The target was the GMP synthase-glutamine amidotransferase domain protein.

Target sequence: MKIGILKTGHAPDIVQDELGDYEVMFAQLLDGHGFEFDHYNVVDEDFPTGPDAADGWLITGSKHGAYEDHPWIPPLEQLIRDIHASGRPLVGVCFGHQIIAQAMGGKVEKFGGGWQVGVTDYDIEGQRLPLNAWHQDQVTELPKGAQVVGSNAFCENAALLYGDRIYTIQPHPEFTATMIDRLIHHRAPGVVPPDLIAEAKAKLDQPTANATIAARMAEFFKRGASHGRSE

Starting nanobody, numbered sequentially along the chain: EVQLVESGGGVVQPGGSLRLSCAASGFTVSTSYLYWYRQAAGIERELIAAIDSDGVTRYVDSVKGRFTISRDNSENTMYLQMNSLRAEDTGLYYCATRLWIGGILNSAYWGQGTLVTVSS

Structure prediction before any mutation:
């Protein structure tokens, strides 16, 4: 099964040299589930020809806000709607979660409670799962047809399900402890409050449920691809 | 039937305090997600405080350190203690809850709101 990864940003250059960029992180997360990956640097205006270029689609995180005025955002929102109409499965992570909600008629805003960074507990489909957070923006108004399947006190709409076609999450199952450590050093200074940086650093050794979420994403892709092909 | 009834709003001077109550029925506050929202005139409702089933609390930056969300399981009631009130805290205050049904978090259930006016 071919997964098209829509890259909406790049990891910091020094992180890319060590860990690869976002498409490498997702390929590692989903390794062993029978996927082949193509990627498109949507942030650099490199788009696929259409929804048929892959069997399923994944939208990565970004340092950008979904509400920002960038030339690649309107075409991305249209591509999201086209993928949805095609019946092909779509998954979004962090920015991908937010931009899908915006494309489907919801609202994304900078959260007035500030940043959430590092290992954080989420209730996802009735199970308490520790996952890495790295965001200040949230989905604040749900589009029609979105059901909330993940939440915590800080992030009400932390996981969304749109029928059997779209699954999105705010946390980062693709971020390892090493990746969080690198973000603390290279992206957080002057941006994330120092006390939150210290808290995230103190939790680096806590286990995460990345593999559990990877299995759910893989099952979603495989189930959705079967529905999209059966007429 | 899920019902929420707010009380404790009123007129207070800047720097003053108020305690809002949210009496709940049709669900148990100790096992629920509970929220306080406020709405200033002409503005959309904004989340200001939350408490989850484990007692974990969260606040938006504009109220952090001044407001405290809590609950009393014996009275099935949620509270918002508001200290060091400012003019910008003026608005309608709503309590809300969301409940898990079959792994899906339902749409919020709302109270009718209680008015807080901070004026000199």
């Amino acid at each position: 099964m071919k997964i098209g990864i829509l890259k909406t940003g790049h990891a910091p250059d020094i992180v890319q040299d060590e860990l690869g960029d976002y498409e490498v992180m997702f390929a590692q997360l989903l390794d062993g589930h029978g996927f082949e990956f193509d990627h498109y640097n949507v942030v650099d205006e490199d788009f696929p020809t259409g929804p048929d270029a892959a069997d399923g689609w994944l939208i990565t995180g970004s340092k950008h806000g979904a509400y920002e005025d960038h030339p690649w955002i309107p075409p991305l929102e249209q591509l999201i709607r086209d993928i949805h109409a095609s019946g092909r499965p779509l998954v979004g992570v962090c920015f991908g979660h937010q931009i899908i909600a915006q494309a489907m008629g919801g609202k994304v805003e900078k959260f007035g409670g500030g940043w959430q960074v590092g290992v954080t507990d989420y209730d996802i489909e009735g199970q308490r799962l520790p996952l890495n957070a790295w965001h200040q923006d949230q989905v604040t108004e749900l589009p029609k047809g979105a059901q909330v399947v993940g939440s915590n006190a800080f992030c009400e709409n932390a996981a969304l399900l749109y029928g059997d076609r779209i699954y999105t999450i705010q946390p980062h199952p693709e971020f390892t402890a090493t990746m969080i450590d690198r973000l603390i050093h290279h992206r957080a200074p002057g941006v994330v409050p120092p006390d939150l940086i210290a808290e995230a650093k103190a939790k680096l050794d806590q286990p995460t449920a990345n593999a559990t979420i990877a299995a759910r994403m893989a099952e979603f892709f495989k189930r959705g691809a079967s529905h999209g092909r059966s007429e | 039937e899920v019902q929420l009834v707010e009380s404790g709003g009123g007129v207070v001077q800047p720097g003053g305090s108020l305690r809002l109550s949210c009496a709940a029925s049709g669900f148990t506050v100790s096992t629920s997600y509970l929220y306080w929202y406020r709405q200033a005139a002409g503005i959309e409702r904004e989340l200001i405080a939350a408490i989850d089933s484990d007692g974990v609390t969260r606040y938006v930056d504009s109220v952090k350190g001044r407001f405290t969300i809590s609950r009393d399981n014996s009275e099935n009631t949620m509270y918002l203690q508001m200290n060091s009130l400012r003019a910008e805290d003026t608005g309608l205050y709503y309590c809300a809850t969301r409940l898990w049904i079959g792994g899906i978090l339902n749409s919020a259930y709302w109270g009718q709101g209680t008015l807080v006016t901070v004026s000199s």

Every structure and binding effect described here came from computation, and none was measured.

Once R58S was made, the binder was predicted to grip the target more loosely than the starting design, which remained the running best. Arg58, in the binder's CDR2 loop, had rested against the target's loop residues Ala153 and Phe154. With serine, the binder could not be placed reliably, so its new contacts were unknown. Arginine offers a long packing surface as well as a charge, and serine was probably too short to replace it.

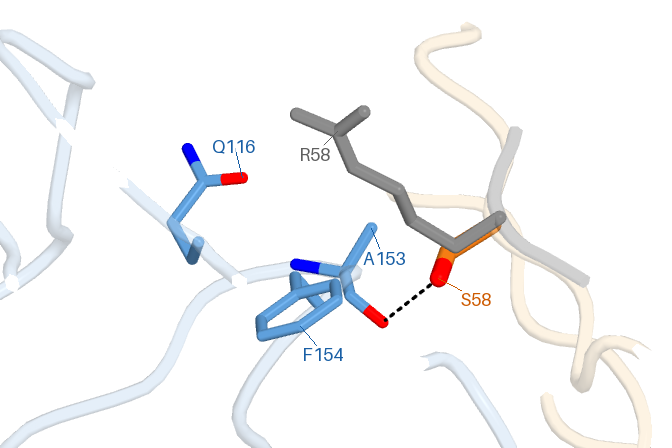
R58S near the target's Gln116, Ala153 and Phe154, with the old side chain in gray, the new one in orange and target residues in blue. Here and below, any dashes link polar atoms that lie close in one sampled model; some don't hold up in repeat predictions, and the text doesn't count them.

For R58Y, the model reported impaired binding. Tyrosine is much larger than serine and might have suited the target's Phe154, yet it too left the binder's position uncertain. Bulk alone did not seem to reproduce the fit of a flexible arginine.

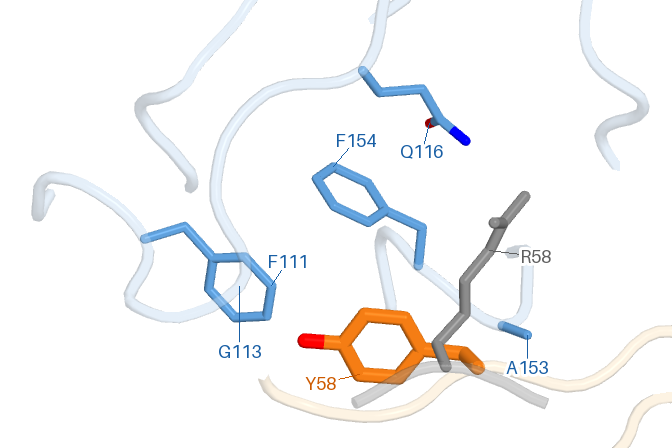
R58Y with the target's Phe111, Gln116, Ala153 and Phe154.

A50L, when placed in the running best, shifted predicted binding unfavorably. The methyl group of Ala50, in the binder's CDR2, had sat against the target's Ala153, and the leucine variant gave no dependable complex. Two alanines in contact leave little space between their backbones, so crowding was a plausible cause.

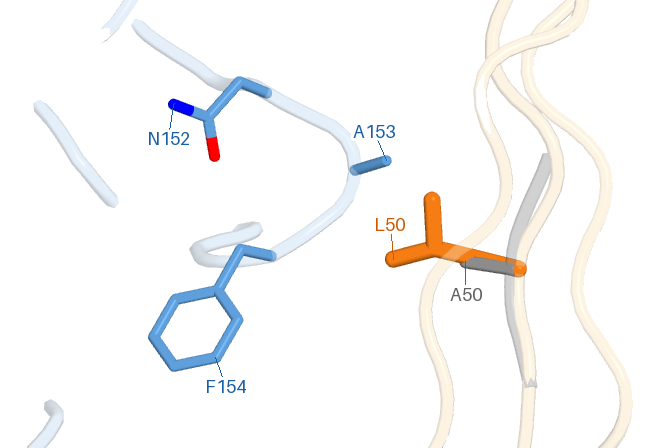
A50L laid onto the earlier design's pose, beside the target's Asn152, Ala153 and Phe154.

Bearing A108P, the binder was predicted to bind more strongly, and this variant became the running best. Neither alanine nor proline at this CDR3 position kept a lasting contact with the target, so the contacts did not explain the gain. Proline restricts the backbone and may have steadied the loop.

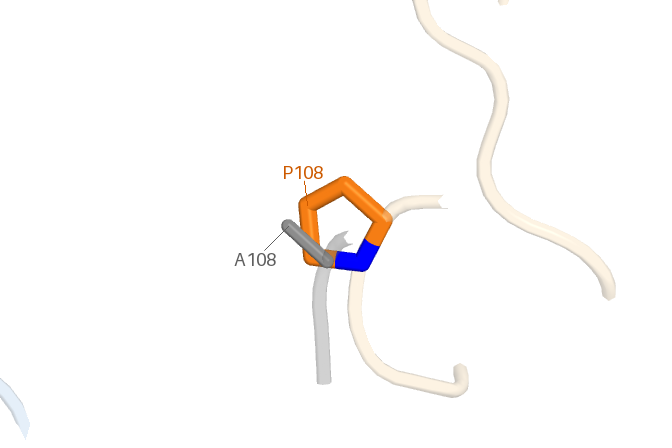
A108P, with no target residue close enough to be drawn.

With Y33R made, the modelled grip was far looser than that of the running best. Tyr33, in the binder's CDR1, had hydrogen-bonded to the target's Asp123 and the backbone of Ser151, while lying against both residues and Asn152. Arginine could in principle pair with the aspartate, but no trustworthy arrangement emerged. A complementary charge apparently could not replace a flat ring tipped with a hydroxyl.

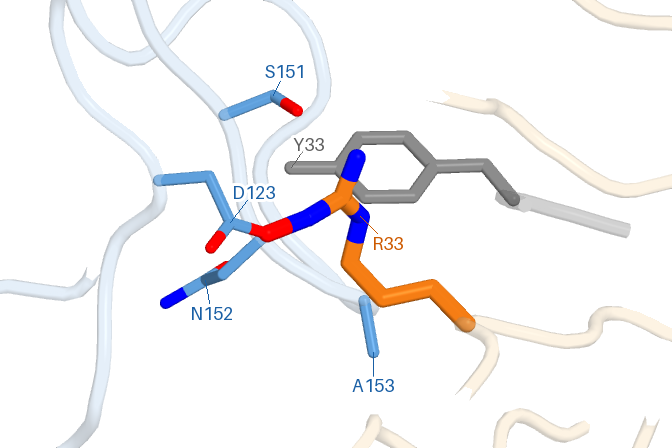
Y33R with the target's Asp123, Ser151, Asn152 and Ala153.

The model indicated impaired binding for D54Y. Asp54, in the binder's CDR2, had formed a salt bridge with the target's Arg128 while sitting near the like charge of its Asp121. Tyrosine, whose contacts could not be established, removed the charge behind both interactions. The attraction may have been worth more than the repulsion cost.

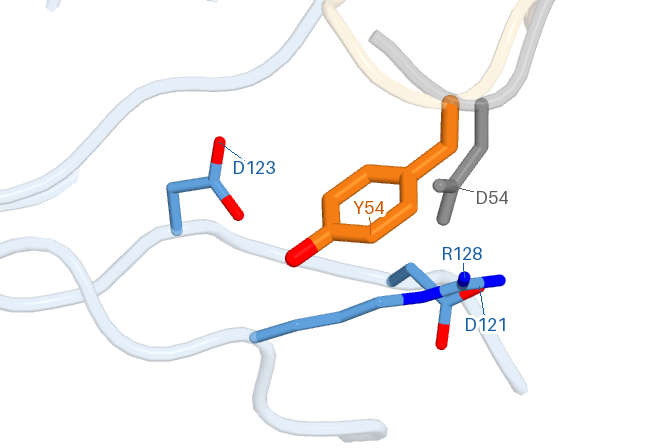
D54Y with the target's Asp121, Asp123 and Arg128.

Placed in the running best, Y33N shifted computed binding sharply for the worse. Asparagine can form hydrogen bonds, but it probably lacked the reach and surface to span the target's Asp123, Ser151 and Asn152 as tyrosine had. The model found no convincing placement for this variant.

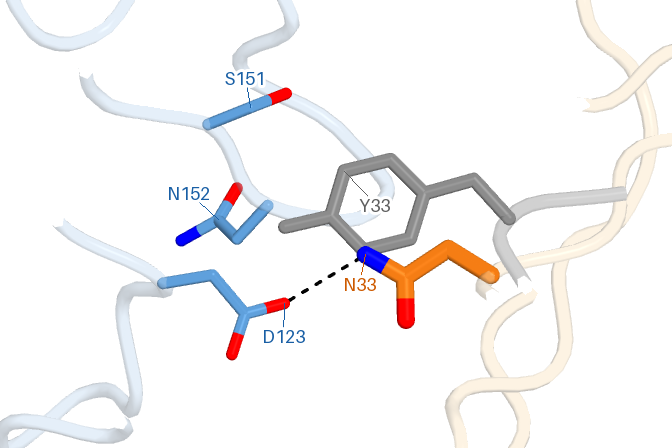
Y33N with the target's Asp123, Ser151 and Asn152.

Bearing R58Y, this time alongside Pro108, the binder was predicted to bind far less strongly. In this background, Arg58 had touched the target's Phe111 as well as Ala153 and Phe154, and tyrosine again left the complex unresolved. The larger penalty may have reflected the wider patch that arginine now covered.

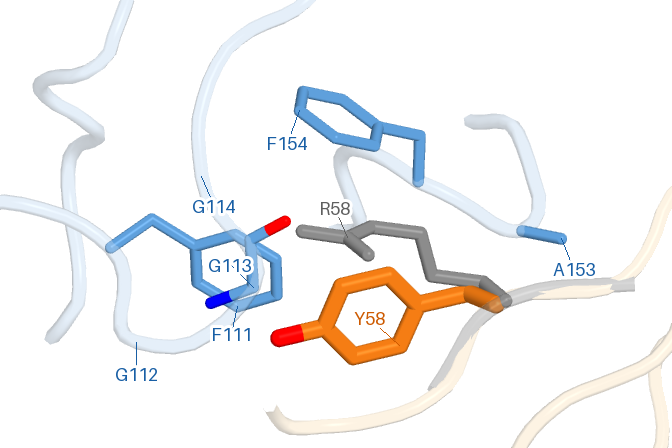
R58Y laid onto the earlier design's pose, near the target's Phe111 to Gly114, Ala153 and Phe154.

Once R58E was made, the binder was expected to hold the target much more loosely. Glutamate shortened the side chain and reversed its charge, and no reliable binding geometry was found. Aromatic faces tend to favor cations, so a carboxylate was probably a poor neighbor for the target's Phe111 and Phe154.

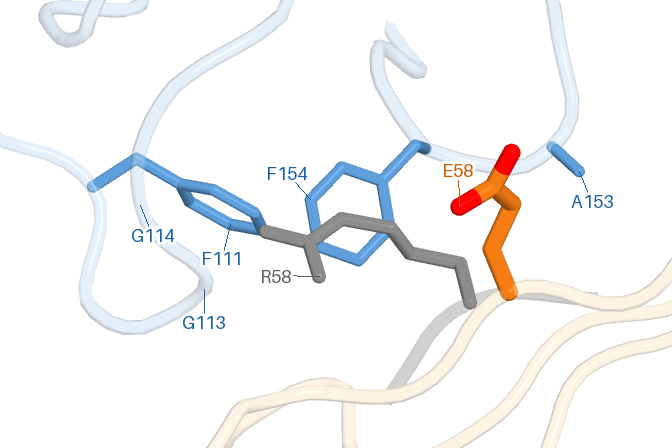
R58E with the target's Phe111, Gly113, Gly114, Ala153 and Phe154.

For Y33E, the prediction was severely impaired binding, with the binder's placement in doubt. The change removed the ring that had lain along the target's Ser151 and Asn152. It also put an acid where tyrosine had hydrogen-bonded to the target's Asp123, which may have added repulsion to the lost packing.

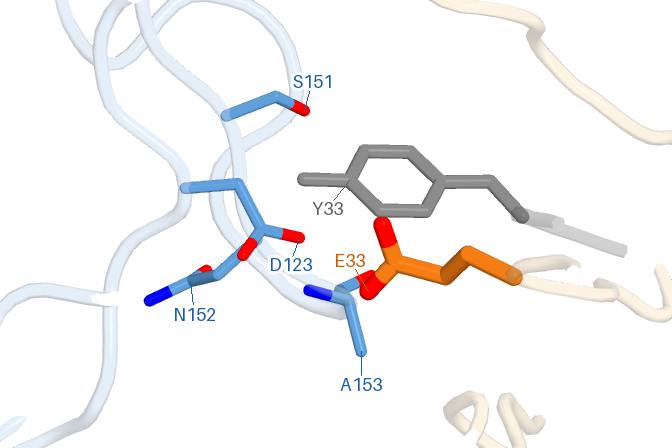
Y33E with the target's Asp123, Ser151, Asn152 and Ala153.

W100N, introduced into the running best, caused a large unfavorable shift in predicted binding. Trp100, in the binder's CDR3, had covered the target's strand residues Asp123, Val149 and Gly150 and loop residues Glu125 and Gly126. Glycines leave backbone exposed for a broad ring to lie on. Asparagine gave no well-defined complex, presumably because it could cover so little of that surface.

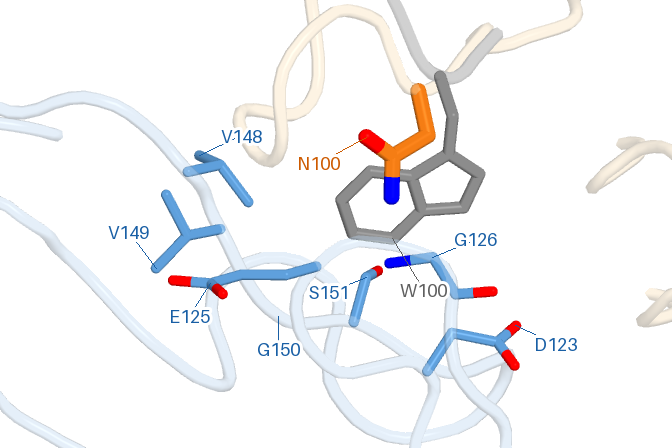
W100N laid onto the earlier design's pose, with the target's Asp123, Glu125, Gly126 and Val148 to Ser151.

Carrying G103Y, the binder was computed to bind far more strongly, and the change joined A108P in the running best. Gly103, in CDR3, had only grazed the target's Glu125, Val148 and Val149, whereas tyrosine settled against Glu125 and Gly126. Elsewhere, the binder's Arg98 gained a salt bridge with the target's Glu156. The benefit may therefore have come both from the added ring and from a better seating of the loop.

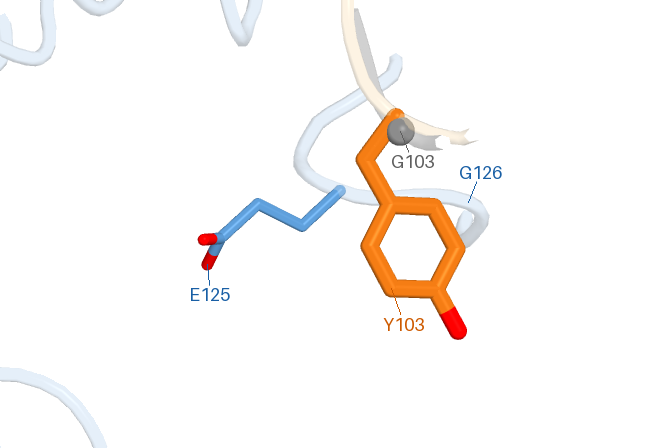
G103Y with the target's Glu125 and Gly126.

Once Y33P was made, the predicted grip was far weaker than that of the new running best, and the binder had no clear docking position. Proline has neither the hydroxyl for bonding to the target's Asp123 and Ser151 nor an aromatic face, and it may also have distorted CDR1. Together with arginine, asparagine and glutamate, it pointed to a need for tyrosine's particular shape and chemistry.

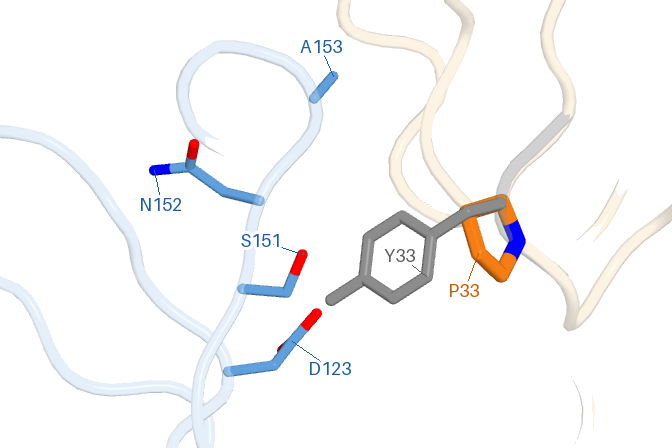
Y33P laid onto the earlier design's pose, with the target's Asp123, Ser151, Asn152 and Ala153.

The model returned greatly impaired binding for R98L. Arg98, in the binder's CDR3, had made the salt bridge to the target's Glu156 and a hydrogen bond to Asn157. A leucine side chain can make neither, and the variant could not be positioned with confidence. This polar part of the target's loop seemed to call for a polar, preferably positive, partner.

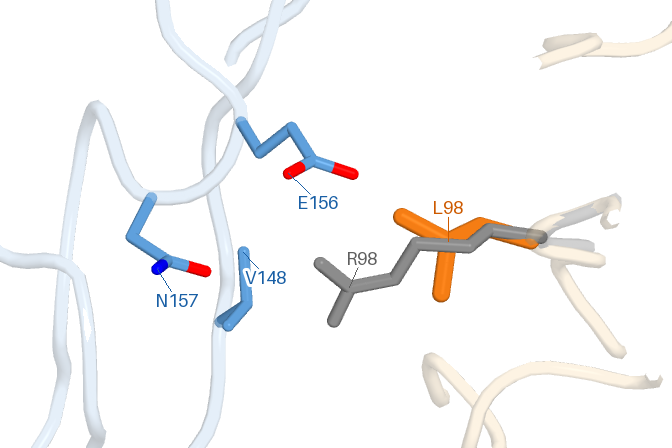
R98L laid onto the earlier design's pose, with the target's Val148, Glu156 and Asn157.

V56T, when placed in the running best, shifted predicted binding favorably and was carried forward. Val56, in CDR2, had only brushed the target's Ala153, and threonine made no persistent contact. Elsewhere, the binder's Tyr35 and Leu47 gained packing with the target's Ala153 and Phe111, respectively, while its Tyr33 and Arg58 lost packing with the target's Asp123 and Ala153. The binder's Asp52 also came near the like-charged Asp123. These mixed shifts did not clearly explain the gain, although threonine may have suited an exposed position better.

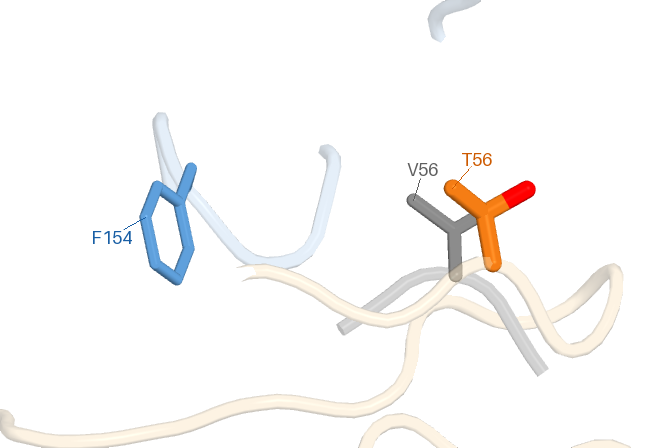
V56T with the target's Phe154.

Bearing R58E in this updated background, the binder was predicted to bind far less strongly. Arg58 had by then been leaning only on the target's Phe154, yet glutamate again left the binding mode undetermined. A residue with a small footprint could evidently still be hard to replace.

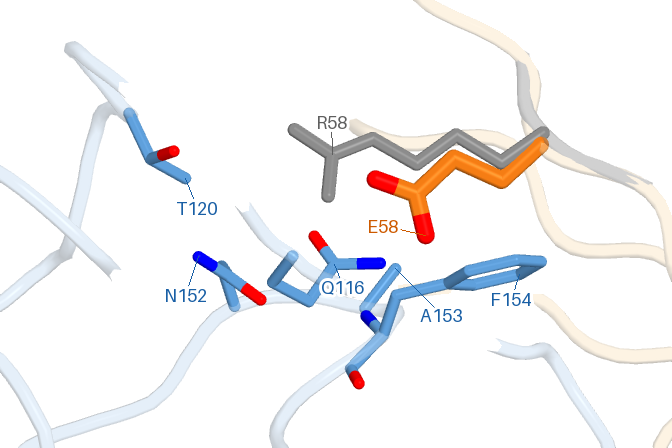
R58E laid onto the earlier design's pose, with the target's Gln116, Thr120 and Asn152 to Phe154.

With Y35R made, the binder was modelled as gripping far more loosely than the running best. Tyr35, in CDR1, had lain against the target's Ala153 and Glu156. Arginine kept the Glu156 contact, without a salt bridge, and traded Ala153 for a hydrogen bond to the backbone of the target's Asn152. The binder's Tyr33 and Arg58 regained their packing with the target's Asp123 and Ala153. However, Tyr33 lost its bond to the target's Ser151 backbone and its contact with Asn152, and the binder's Ser53 lost a hydrogen bond to the target's Arg128. The new bond seemed to have come at the expense of the surrounding network.

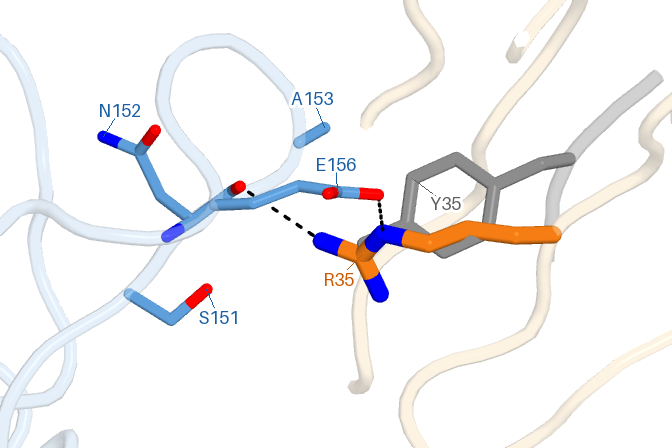
Y35R with the target's Ser151, Asn152, Ala153 and Glu156.

The best design overall was V56T/G103Y/A108P, which had a confidently modelled interface and was predicted to bind far better than the start.

Final sequence: EVQLVESGGGVVQPGGSLRLSCAASGFTVSTSYLYWYRQAAGIERELIAAIDSDGTTRYVDSVKGRFTISRDNSENTMYLQMNSLRAEDTGLYYCATRLWIGYILNSPYWGQGTLVTVSS

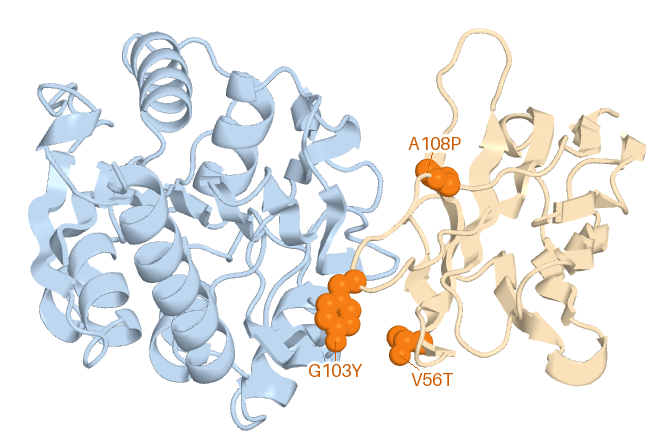
The whole final complex, with the target in pale blue, the binder in pale orange and the side chains that differ from the start as orange spheres.

Against this target, the predictions favored aromatic side chains at several binder positions: Tyr33 bonding to the target's Asp123 and Ser151, Tyr35 against Ala153 and Glu156, Trp100 over Val149 and Gly150, and Tyr103 on Glu125 and Gly126. They also favored matched charges, with the binder's Asp54 facing the target's Arg128 and its Arg98 facing the target's Glu156. Beside the target's Ala153 and Phe154, the binder did best with a small Ala50 and a long, positive Arg58, while away from direct contact Thr56 and Pro108 were preferred. The predictions argued against trading the binder's interface rings for charged or smaller residues, removing the charges of its salt bridges, adding bulk at position 50, or putting a short, aromatic or acidic residue at position 58.